# A minibinder against the thioesterase THEM4

The binder covered a surface of acyl-coenzyme A thioesterase THEM4, from an Elusimicrobiota bacterium, made up of an exposed strand edge, the helix beside it and stretches near both ends of the chain. The 83-residue minibinder laid its first helix along this surface and paired its first strand with the target's. All structures were modeled, so every effect on binding described here is a prediction.

Target sequence: MVLMQDQLHDTCLLCGRKNPVGLKLEFRTQPDGSLKAEFQCKFLFEGYKGFLHGGVIASLLDSAMTNCLFSHGIAAFTAELDIKYKAPVRCGRKVVVSARIVKSYAPLHMLEASVEQDGEAAVLASAKFMESELLKR

Starting design: NKKLSPLELLMLVNLVIRLAMIYLLSKFPYFGPGVTVTIKVLMEVEDDKDGDDPKTIVRLRITAIVRVDGKTEEDSVNVTIIN

This is the structural model for those sequences.
């Protein structure tokens, strides 16, 4: 229990210095089981002139979904991630990342996530995660 | 001997997947409105040692395939886990 909480500091996946994003995200579980994090996008300058790089956005979405699963006691790996970029995400402003489980039929889990800025969903994602026999050792 | 816990394995593999995503996506100049991206991750357990105890040595090939508006990039990483 305590060990899982220490390991579940999945900002540790992000803060472990090996995380290419290098963000310190504080994920909060919502009453409906979804997960949210807010952060100021002031330290992410990589990408196109004042905008968060699309690859960084993909990593944020994947991280949010992975953490959402973990908050439900589910350990699974990304199998497929589909992302639609609708609007650019500006650095220097607040960004909200959220994720939720849409459908679970173990070992398959389907999730959705979004990056919101200025009251709009700038990037939408859906994903399939798969449990693996490797994690049952 | 306990080398890597299931949680540590999860964290390692997720890190590999994320690094592959960022690397492959960095090859594309823009992600403007209307851009779609599909990322597929294939994970294959490779056991080159017939008769080896799979609980002791696990060899993974992780392949990430990224498609951005019809253009595809791919990368593979081999990971050997001693457990």
């Amino acid at each position: 229990m305590v060990l899982m909480q220490d390991q579940l500091h999945d900002t540790c996946l992000l803060c472990g210095r090996k995380n290419p994003v290098g963000l310190k995200l504080e994920f909060r579980t919502q009453p409906d089981g979804s997960l949210k994090a807010e952060f100021q996008c002031k330290f992410l300058f990589e990408g196109y002139k004042g905008f968060l790089h699309g690859g960084v956005i993909a990593s944020l979405l994947d991280s949010a979904m992975t953490n959402c699963l973990f908050s439900h006691g589910i350990a699974a790996f990304t199998a497929e991630l589909d992302i639609k970029y609708k609007a650019p995400v500006r650095c220097g402003r607040k960004v909200v990342v959220s994720a939720r489980i849409v459908k679970s039929y173990a070992p398959l889990h389907m999730l959705e996530a979004s990056v919101e800025q200025d009251g709009e969903a700038a990037v939408l994602a859906s994903a399939k995660f798969m449990e693996s026999e490797l994690l049952k050792r | 001997n306990k080398k890597l816990s299931p949680l540590e394995l999860l964290m390692l593999v997720n890190l590999v997947i994320r690094l592959a995503m960022i690397y492959l996506l960095s090859k594309f100049p823009y992600f403007g409105p209307g851009v779609t991206v599909t990322i597929k991750v294939l994970m294959e357990v490779e056991d080159d040692k017939d008769g080896d105890d799979p609980k002791t040595i696990v060899r993974l090939r992780i392949t990430a395939i990224v498609r951005v508006d019809g253009k595809t990039e791919e990368d593979s990483v081999n990971v050997t886990i001693i457990n």

Each design added one binder mutation to the running best, initially the starting design, and was compared with it.

## The strand edge and the binder's sheet

Mutating threonine 36 to serine left predicted binding about the same. Both side chains, on the binder's first strand, only grazed the target's Ile83 and Lys84, so threonine's extra methyl group apparently contributed little. Threonine stayed.

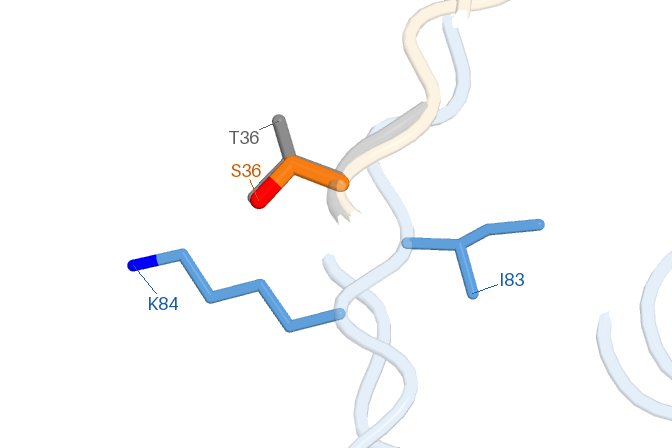
Threonine 36 to serine, with the old side chain in gray, the new one in orange and the target's Ile83 and Lys84 in blue. Dashes in these pictures mark polar contacts in a single prediction; a bond that most other predictions lack is treated as absent in the text.

With phenylalanine 31 changed to tyrosine, the design performed much like the running best in silico. Either ring, from the loop before the first strand, rested against the target's Gly54 and Tyr85. The added hydroxyl found no hydrogen-bond partner on the target, and the mutation was dropped.

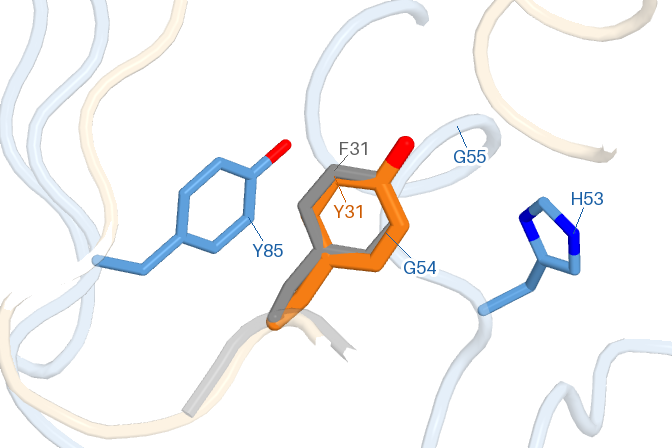
Phenylalanine 31 to tyrosine beside the target's His53, Gly54, Gly55 and Tyr85.

Leucine 60 to isoleucine, on the second strand, was also predicted to have little effect. Both isomers lay against the target's Leu134, suggesting that this hydrophobic contact tolerated either branching pattern. The starting design remained the running best.

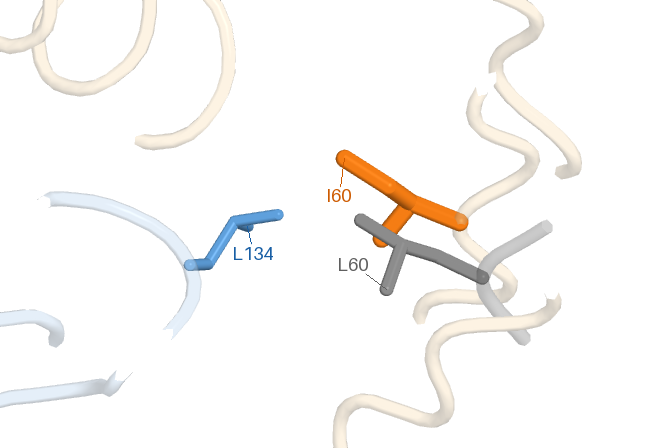
Leucine 60 to isoleucine next to the target's Leu134.

## The first helix and a binder loop

The design with leucine 12 changed to arginine outperformed the start in silico and became the running best. Neither residue made steady contact with the target, but farther along the helix, binder Arg18, Met21 and Ile22 gained packing against target Ser59, Ala58 and Gly55, respectively. A charged side chain may have suited this position away from the target and let the helix settle, though the contacts did not reveal how.

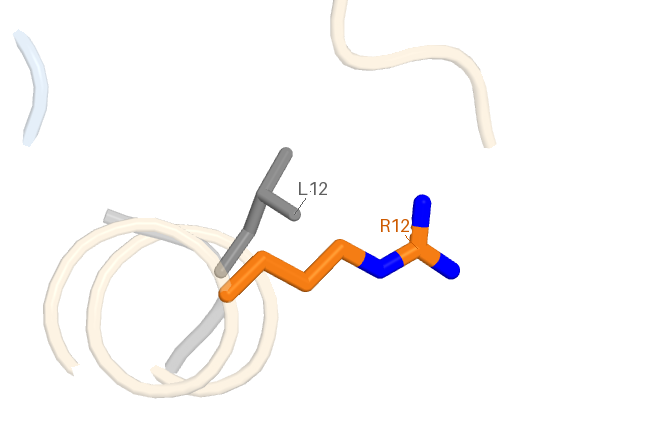
Leucine 12 to arginine, with no target residue near enough to be drawn.

Predicted binding was weaker when lysine 49 became aspartate, and lysine was retained. This loop position had no lasting target contact in either form. Binder Thr36 gained packing on target Lys84, while binder Pro54 lost a backbone hydrogen bond to target Arg137. Adding negative charge to an already acidic loop may have disturbed it, but that bond also vanished in designs with no penalty, so the cause remained uncertain.

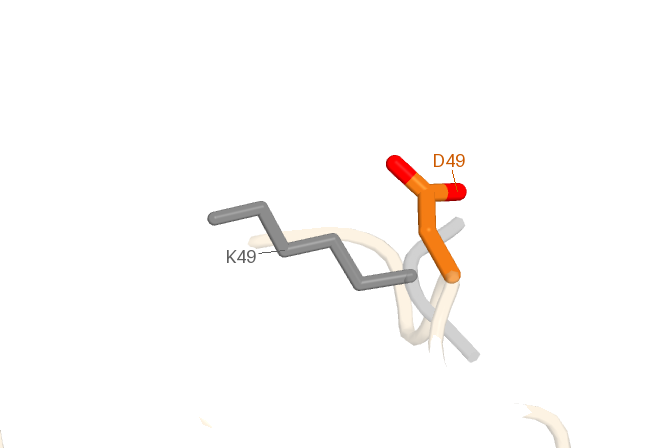
Lysine 49 to aspartate, with no target residue within drawing range.

## The helix-to-helix contact

Methionine 21 to aspartate was predicted to diminish binding sharply and was discarded. Methionine had reached from the binder's helix to the target's Ala58, Asp62 and Leu81. Aspartate lost that packing and placed a negative charge near Asp62, and the binder shifted on the target. Charge repulsion and the loss of a long nonpolar side chain probably both contributed.

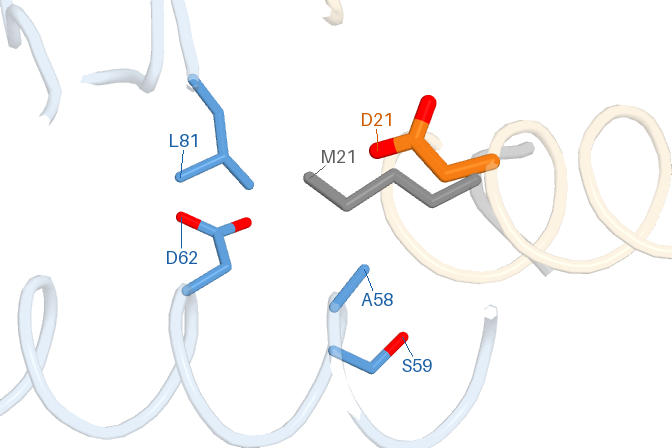
Methionine 21 to aspartate among the target's Ala58, Ser59, Asp62 and Leu81.

## The rim of the interface

Changing lysine 55 to tyrosine made no clear difference in silico. From the second strand, both residues merely brushed the target's Arg137. Trading a positive charge for an aromatic ring created no firm contact, and lysine stayed.

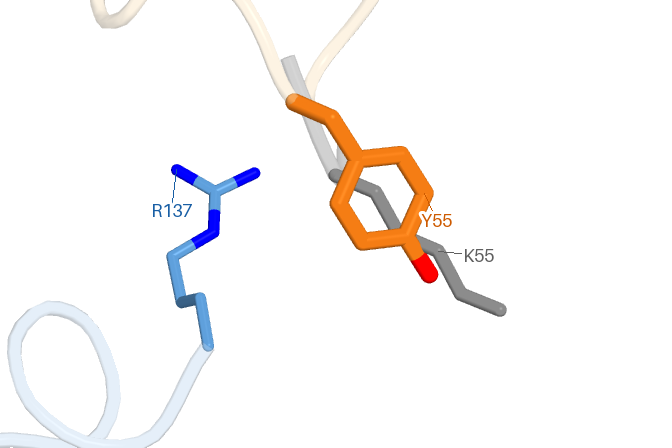
Lysine 55 to tyrosine near the target's Arg137.

Predicted binding also held steady for leucine 19 to isoleucine, which was not kept. Leucine, on the binder's helix, had only skimmed the target's Leu14, and isoleucine made no steady contact. There was apparently little to lose.

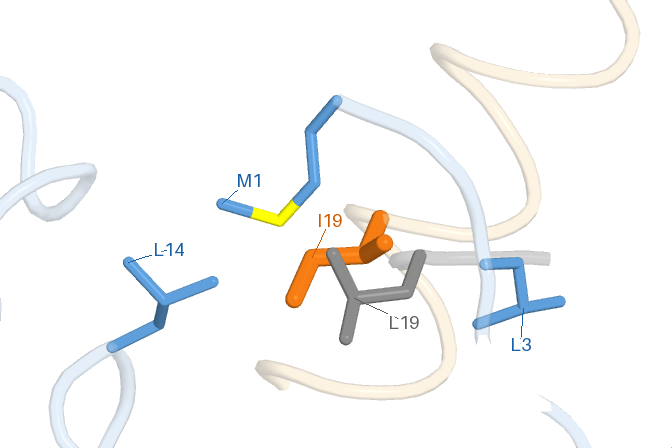
Leucine 19 to isoleucine, with the target's Met1, Leu3 and Leu14.

## The patch around the target's Leu135

A design with proline 6 changed to lysine matched the running best in silico without replacing it. Near the start of the helix, lysine packed against the target's Leu135 as proline had, plausibly through the hydrocarbon part of its side chain.

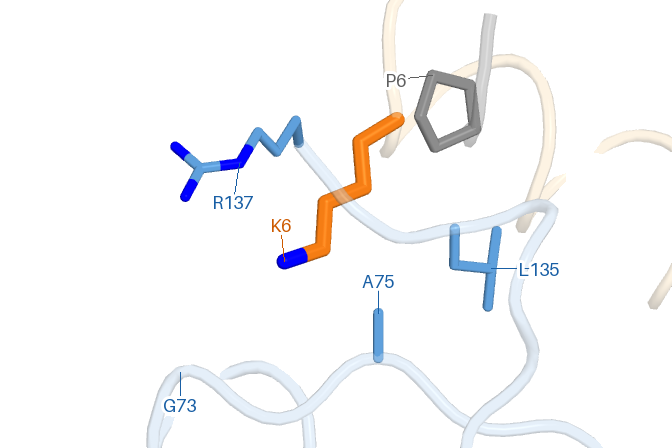
Proline 6 to lysine beside the target's Gly73, Ala75, Leu135 and Arg137.

One helical turn along, leucine 10 to arginine underperformed in silico and was set aside. Leucine had nestled against the target's Phe77 and Leu135. Arginine kept Leu135 but exchanged Phe77 for Ala75, and binder Pro6 lost its own contact with Leu135. This nonpolar patch offered arginine no salt bridge, which likely made it a poor substitute for leucine.

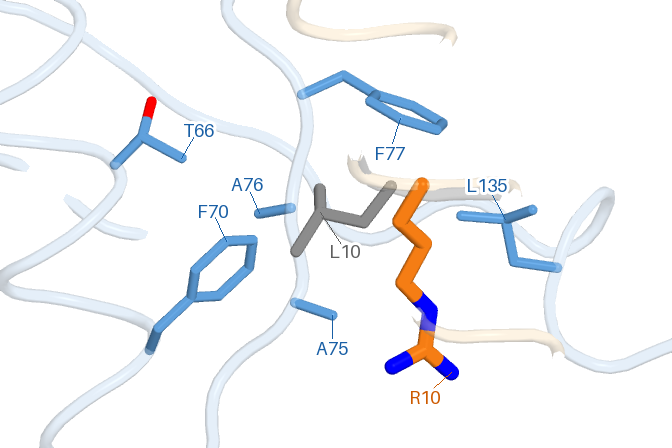
Leucine 10 to arginine among the target's Thr66, Phe70, Ala75, Ala76, Phe77 and Leu135.

## The helix face toward the target's loops

Leucine 15 to isoleucine was predicted to leave binding largely unchanged, so leucine stayed. It had no steady target contact, and isoleucine came only into glancing contact with the target's Thr11. Neither hydrophobic isomer engaged the nearby loop to any real extent.

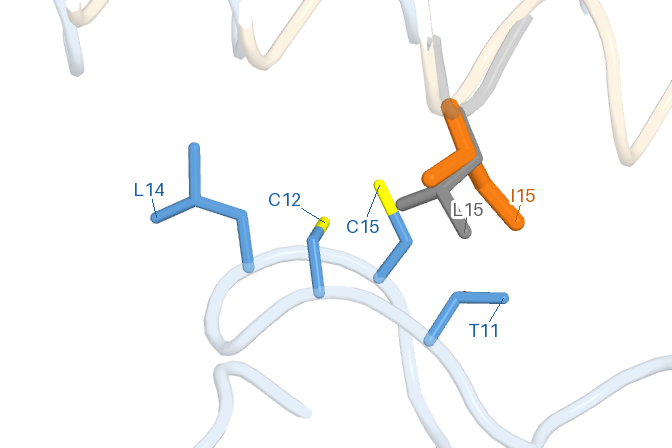
Leucine 15 to isoleucine near the target's Thr11, Cys12, Leu14 and Cys15.

Replacing serine 26 with glutamine likewise gave similar predicted binding and was not carried forward. At the far end of the helix, the longer polar side chain just reached the target's His53, as serine had, and formed no hydrogen bond with it.

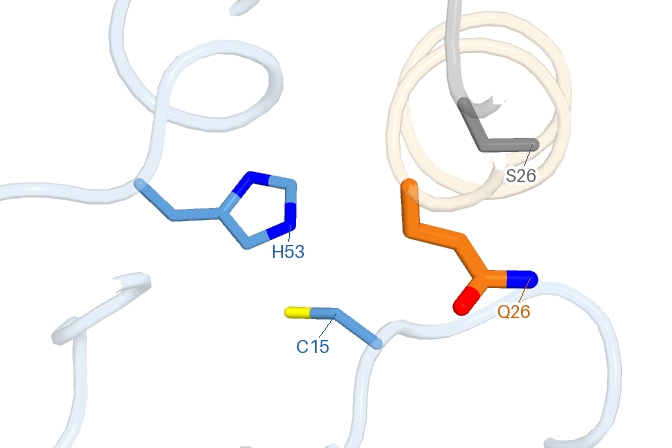
Serine 26 to glutamine, with the target's Cys15 and His53.

Leucine 15 to aspartate was predicted to boost binding, and this design became the running best. Where leucine had found no partner, aspartate packed against the target's His9 and hydrogen-bonded to it, a natural pairing of carboxylate and imidazole. Binder Asn14 also gained a hydrogen bond to the backbone of target Ala76, and binder Leu10 added packing on Ala76 and Leu134. These gains seemingly outweighed the losses, which included binder Val13's contact with target Phe77 and a backbone hydrogen bond between binder Gly34 and target Tyr85.

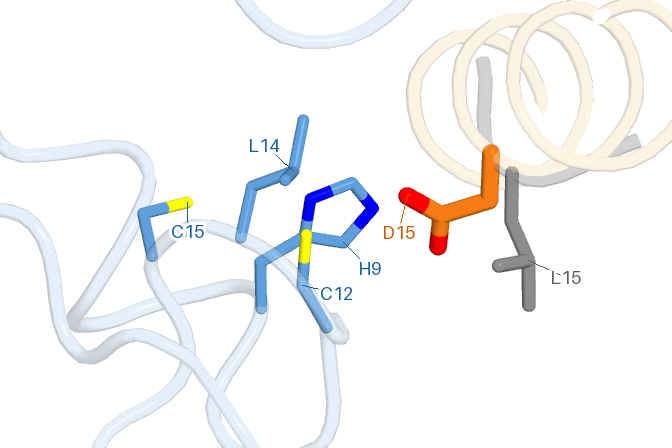
Leucine 15 to aspartate beside the target's His9, Cys12, Leu14 and Cys15.

For methionine 11 to asparagine, predicted binding was about equal to that of the new running best, which stood. Methionine had lain against the target's Gln5 and His9, and the shorter asparagine lost both contacts. That packing may have been worth little, or may have been offset as binder Asn14 came to rest on target Phe77.

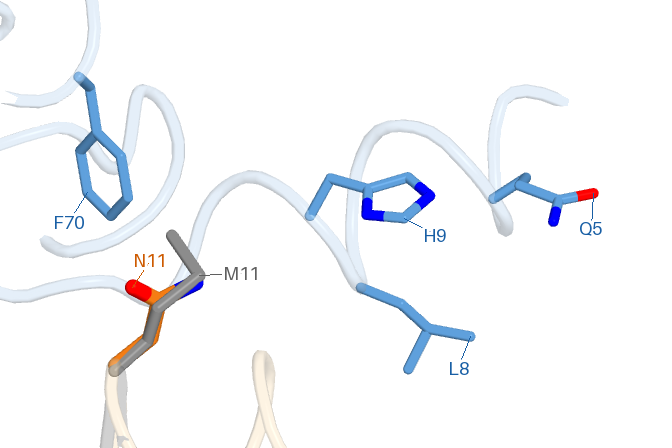
Methionine 11 to asparagine, with the target's Gln5, Leu8, His9 and Phe70.

## The target's C-terminal end and central helix

Proline 6 to lysine, now in the design carrying Asp15, was again neutral in silico. Lysine preserved the contact with the target's Leu135, and this time also packed against Arg137 and hydrogen-bonded to its backbone. Extra contacts at an exposed chain end may be worth little, and proline was retained.

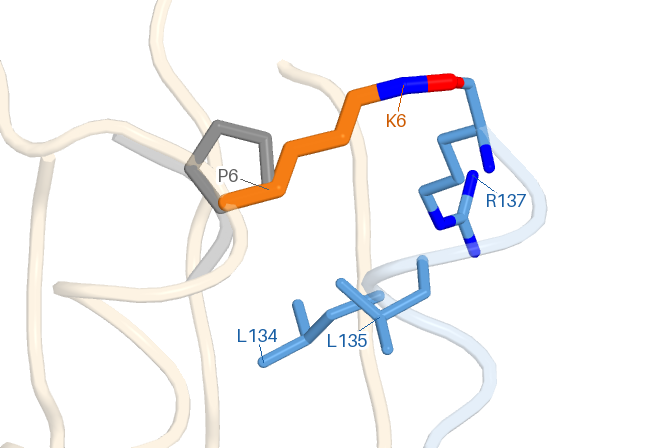
Proline 6 to lysine near the target's Leu134, Leu135 and Arg137.

Predicted binding was far weaker with arginine 18 changed to leucine, and the mutation was dropped. From the middle of the binder's helix, arginine had formed a salt bridge with the target's Asp62, hydrogen bonds with Thr66 and, through a backbone atom, Ser59, and packing that extended to Ser63. Leucine kept only packing on Ser59. The binder moved, and its Asn14 lost the bond to target Ala76. A purely nonpolar side chain probably fitted badly among these polar groups.

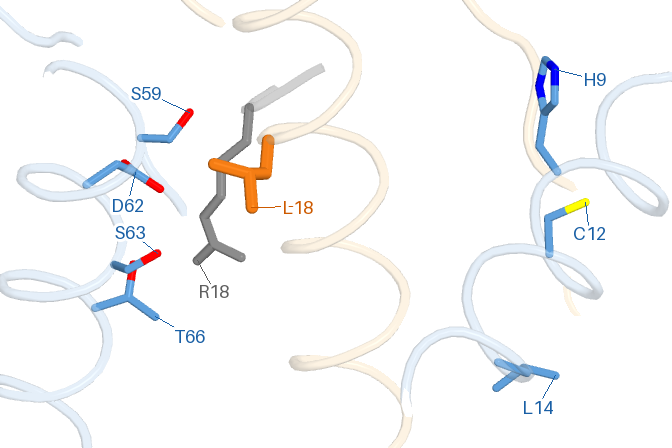
Arginine 18 to leucine, with the target's Ser59, Asp62, Ser63 and Thr66 and nearby His9, Cys12 and Leu14.

Aspartate 47 to glutamate, at the end of the first strand, performed on a par with the running best in silico and was not adopted. Both acids formed a salt bridge with the target's Arg137, and glutamate also packed against it. The charge pair evidently accommodated either length.

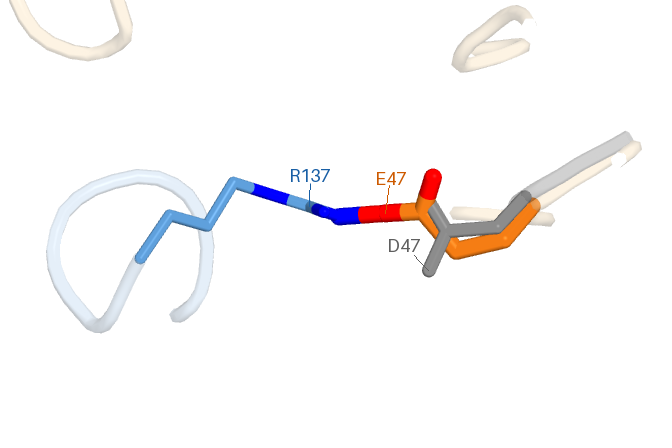
Aspartate 47 to glutamate facing the target's Arg137.

## The polar middle of the binder's helix

The design with aspartate 15 changed to tyrosine underperformed by a wide margin in silico, so aspartate stayed. Tyrosine lost the hydrogen bond and packing with the target's His9 and made no steady contact instead. Binder Asn14 let go of target Ala76 and binder Ile17 of target Phe77, although the Val13 and Gly34 contacts seen with leucine returned. This supported the inference that a small hydrogen-bond acceptor here helped position the helix.

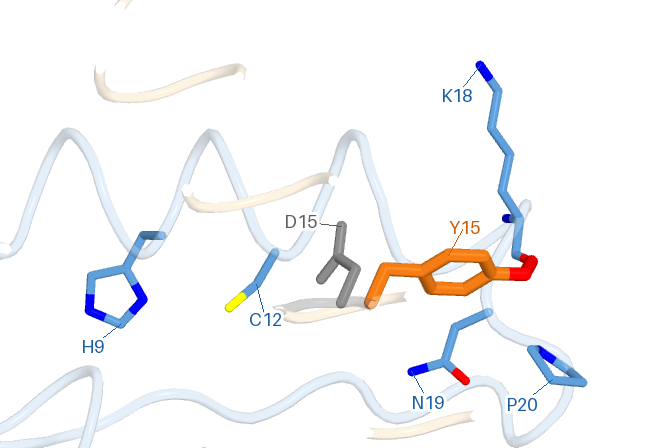
Aspartate 15 to tyrosine, with the target's His9, Cys12, Lys18, Asn19 and Pro20.

Arginine 18 to asparagine left predicted binding roughly where it was, and the running best did not change. Asparagine kept the packing and the backbone hydrogen bond with the target's Ser59 but gave up the contacts with Asp62, Ser63 and Thr66. The salt bridge therefore appeared dispensable. Leucine's large penalty more likely reflected its nonpolar character or the lost Ser59 bond than the missing charge.

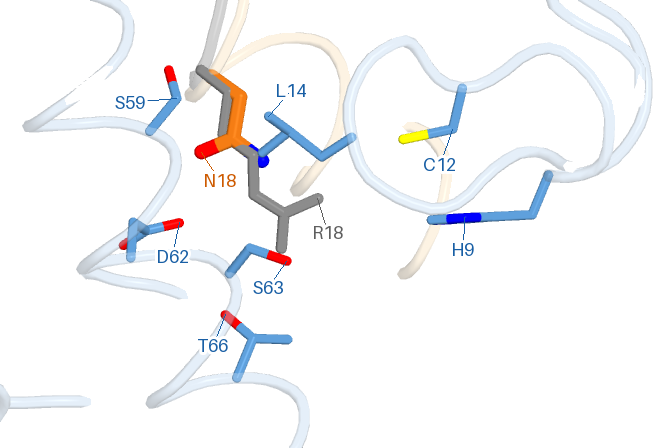
Arginine 18 to asparagine beside the target's Ser59, Asp62, Ser63 and Thr66, along with His9, Cys12 and Leu14.

## What the predictions favored on this surface

The best design overall carried two mutations, leucine 12 to arginine and leucine 15 to aspartate. It far outperformed the start in silico, and its interface was predicted with confidence.

Final design: NKKLSPLELLMRVNDVIRLAMIYLLSKFPYFGPGVTVTIKVLMEVEDDKDGDDPKTIVRLRITAIVRVDGKTEEDSVNVTIIN

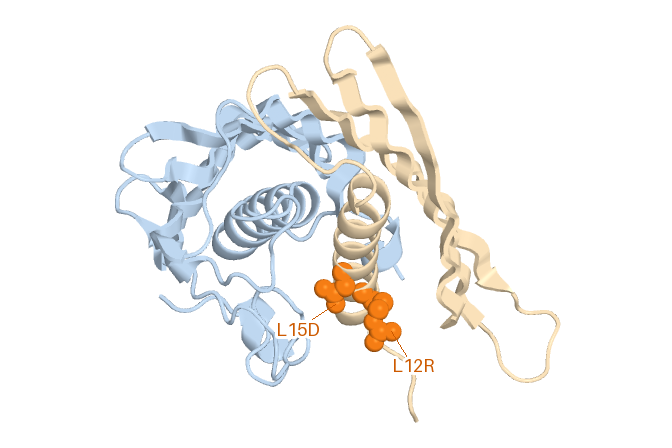
The final complex, with the target in pale blue, the binder in pale orange and the side chains that differ from the start as orange spheres.

In the final model, binder Val35, Val37, Ile39 and Val41 paired through their backbones with target Tyr85, Ile83, Leu81 and Ala79, a register that no mutation probed directly. Binder Phe31 lay against target Gly54 and Tyr85, where tyrosine served equally well.

Along the binder's helix, the predictions favored nonpolar side chains at position 10, against target Phe77 and Leu135, and at position 21, against Ala58 and Leu81. They favored aspartate at 15 to pair with target His9, and a polar residue, arginine or asparagine, at 18 beside target Ser59. Arginine was preferred to leucine at 12, despite making no steady contact. The substitutions tried at the rim mattered little, even when they added contacts.

The choices to avoid, by these predictions, were above all an acid at 21 next to target Asp62, leucine at 18 and a bulky aromatic at 15, followed by arginine in the hydrophobic patch at 10 and aspartate at loop position 49.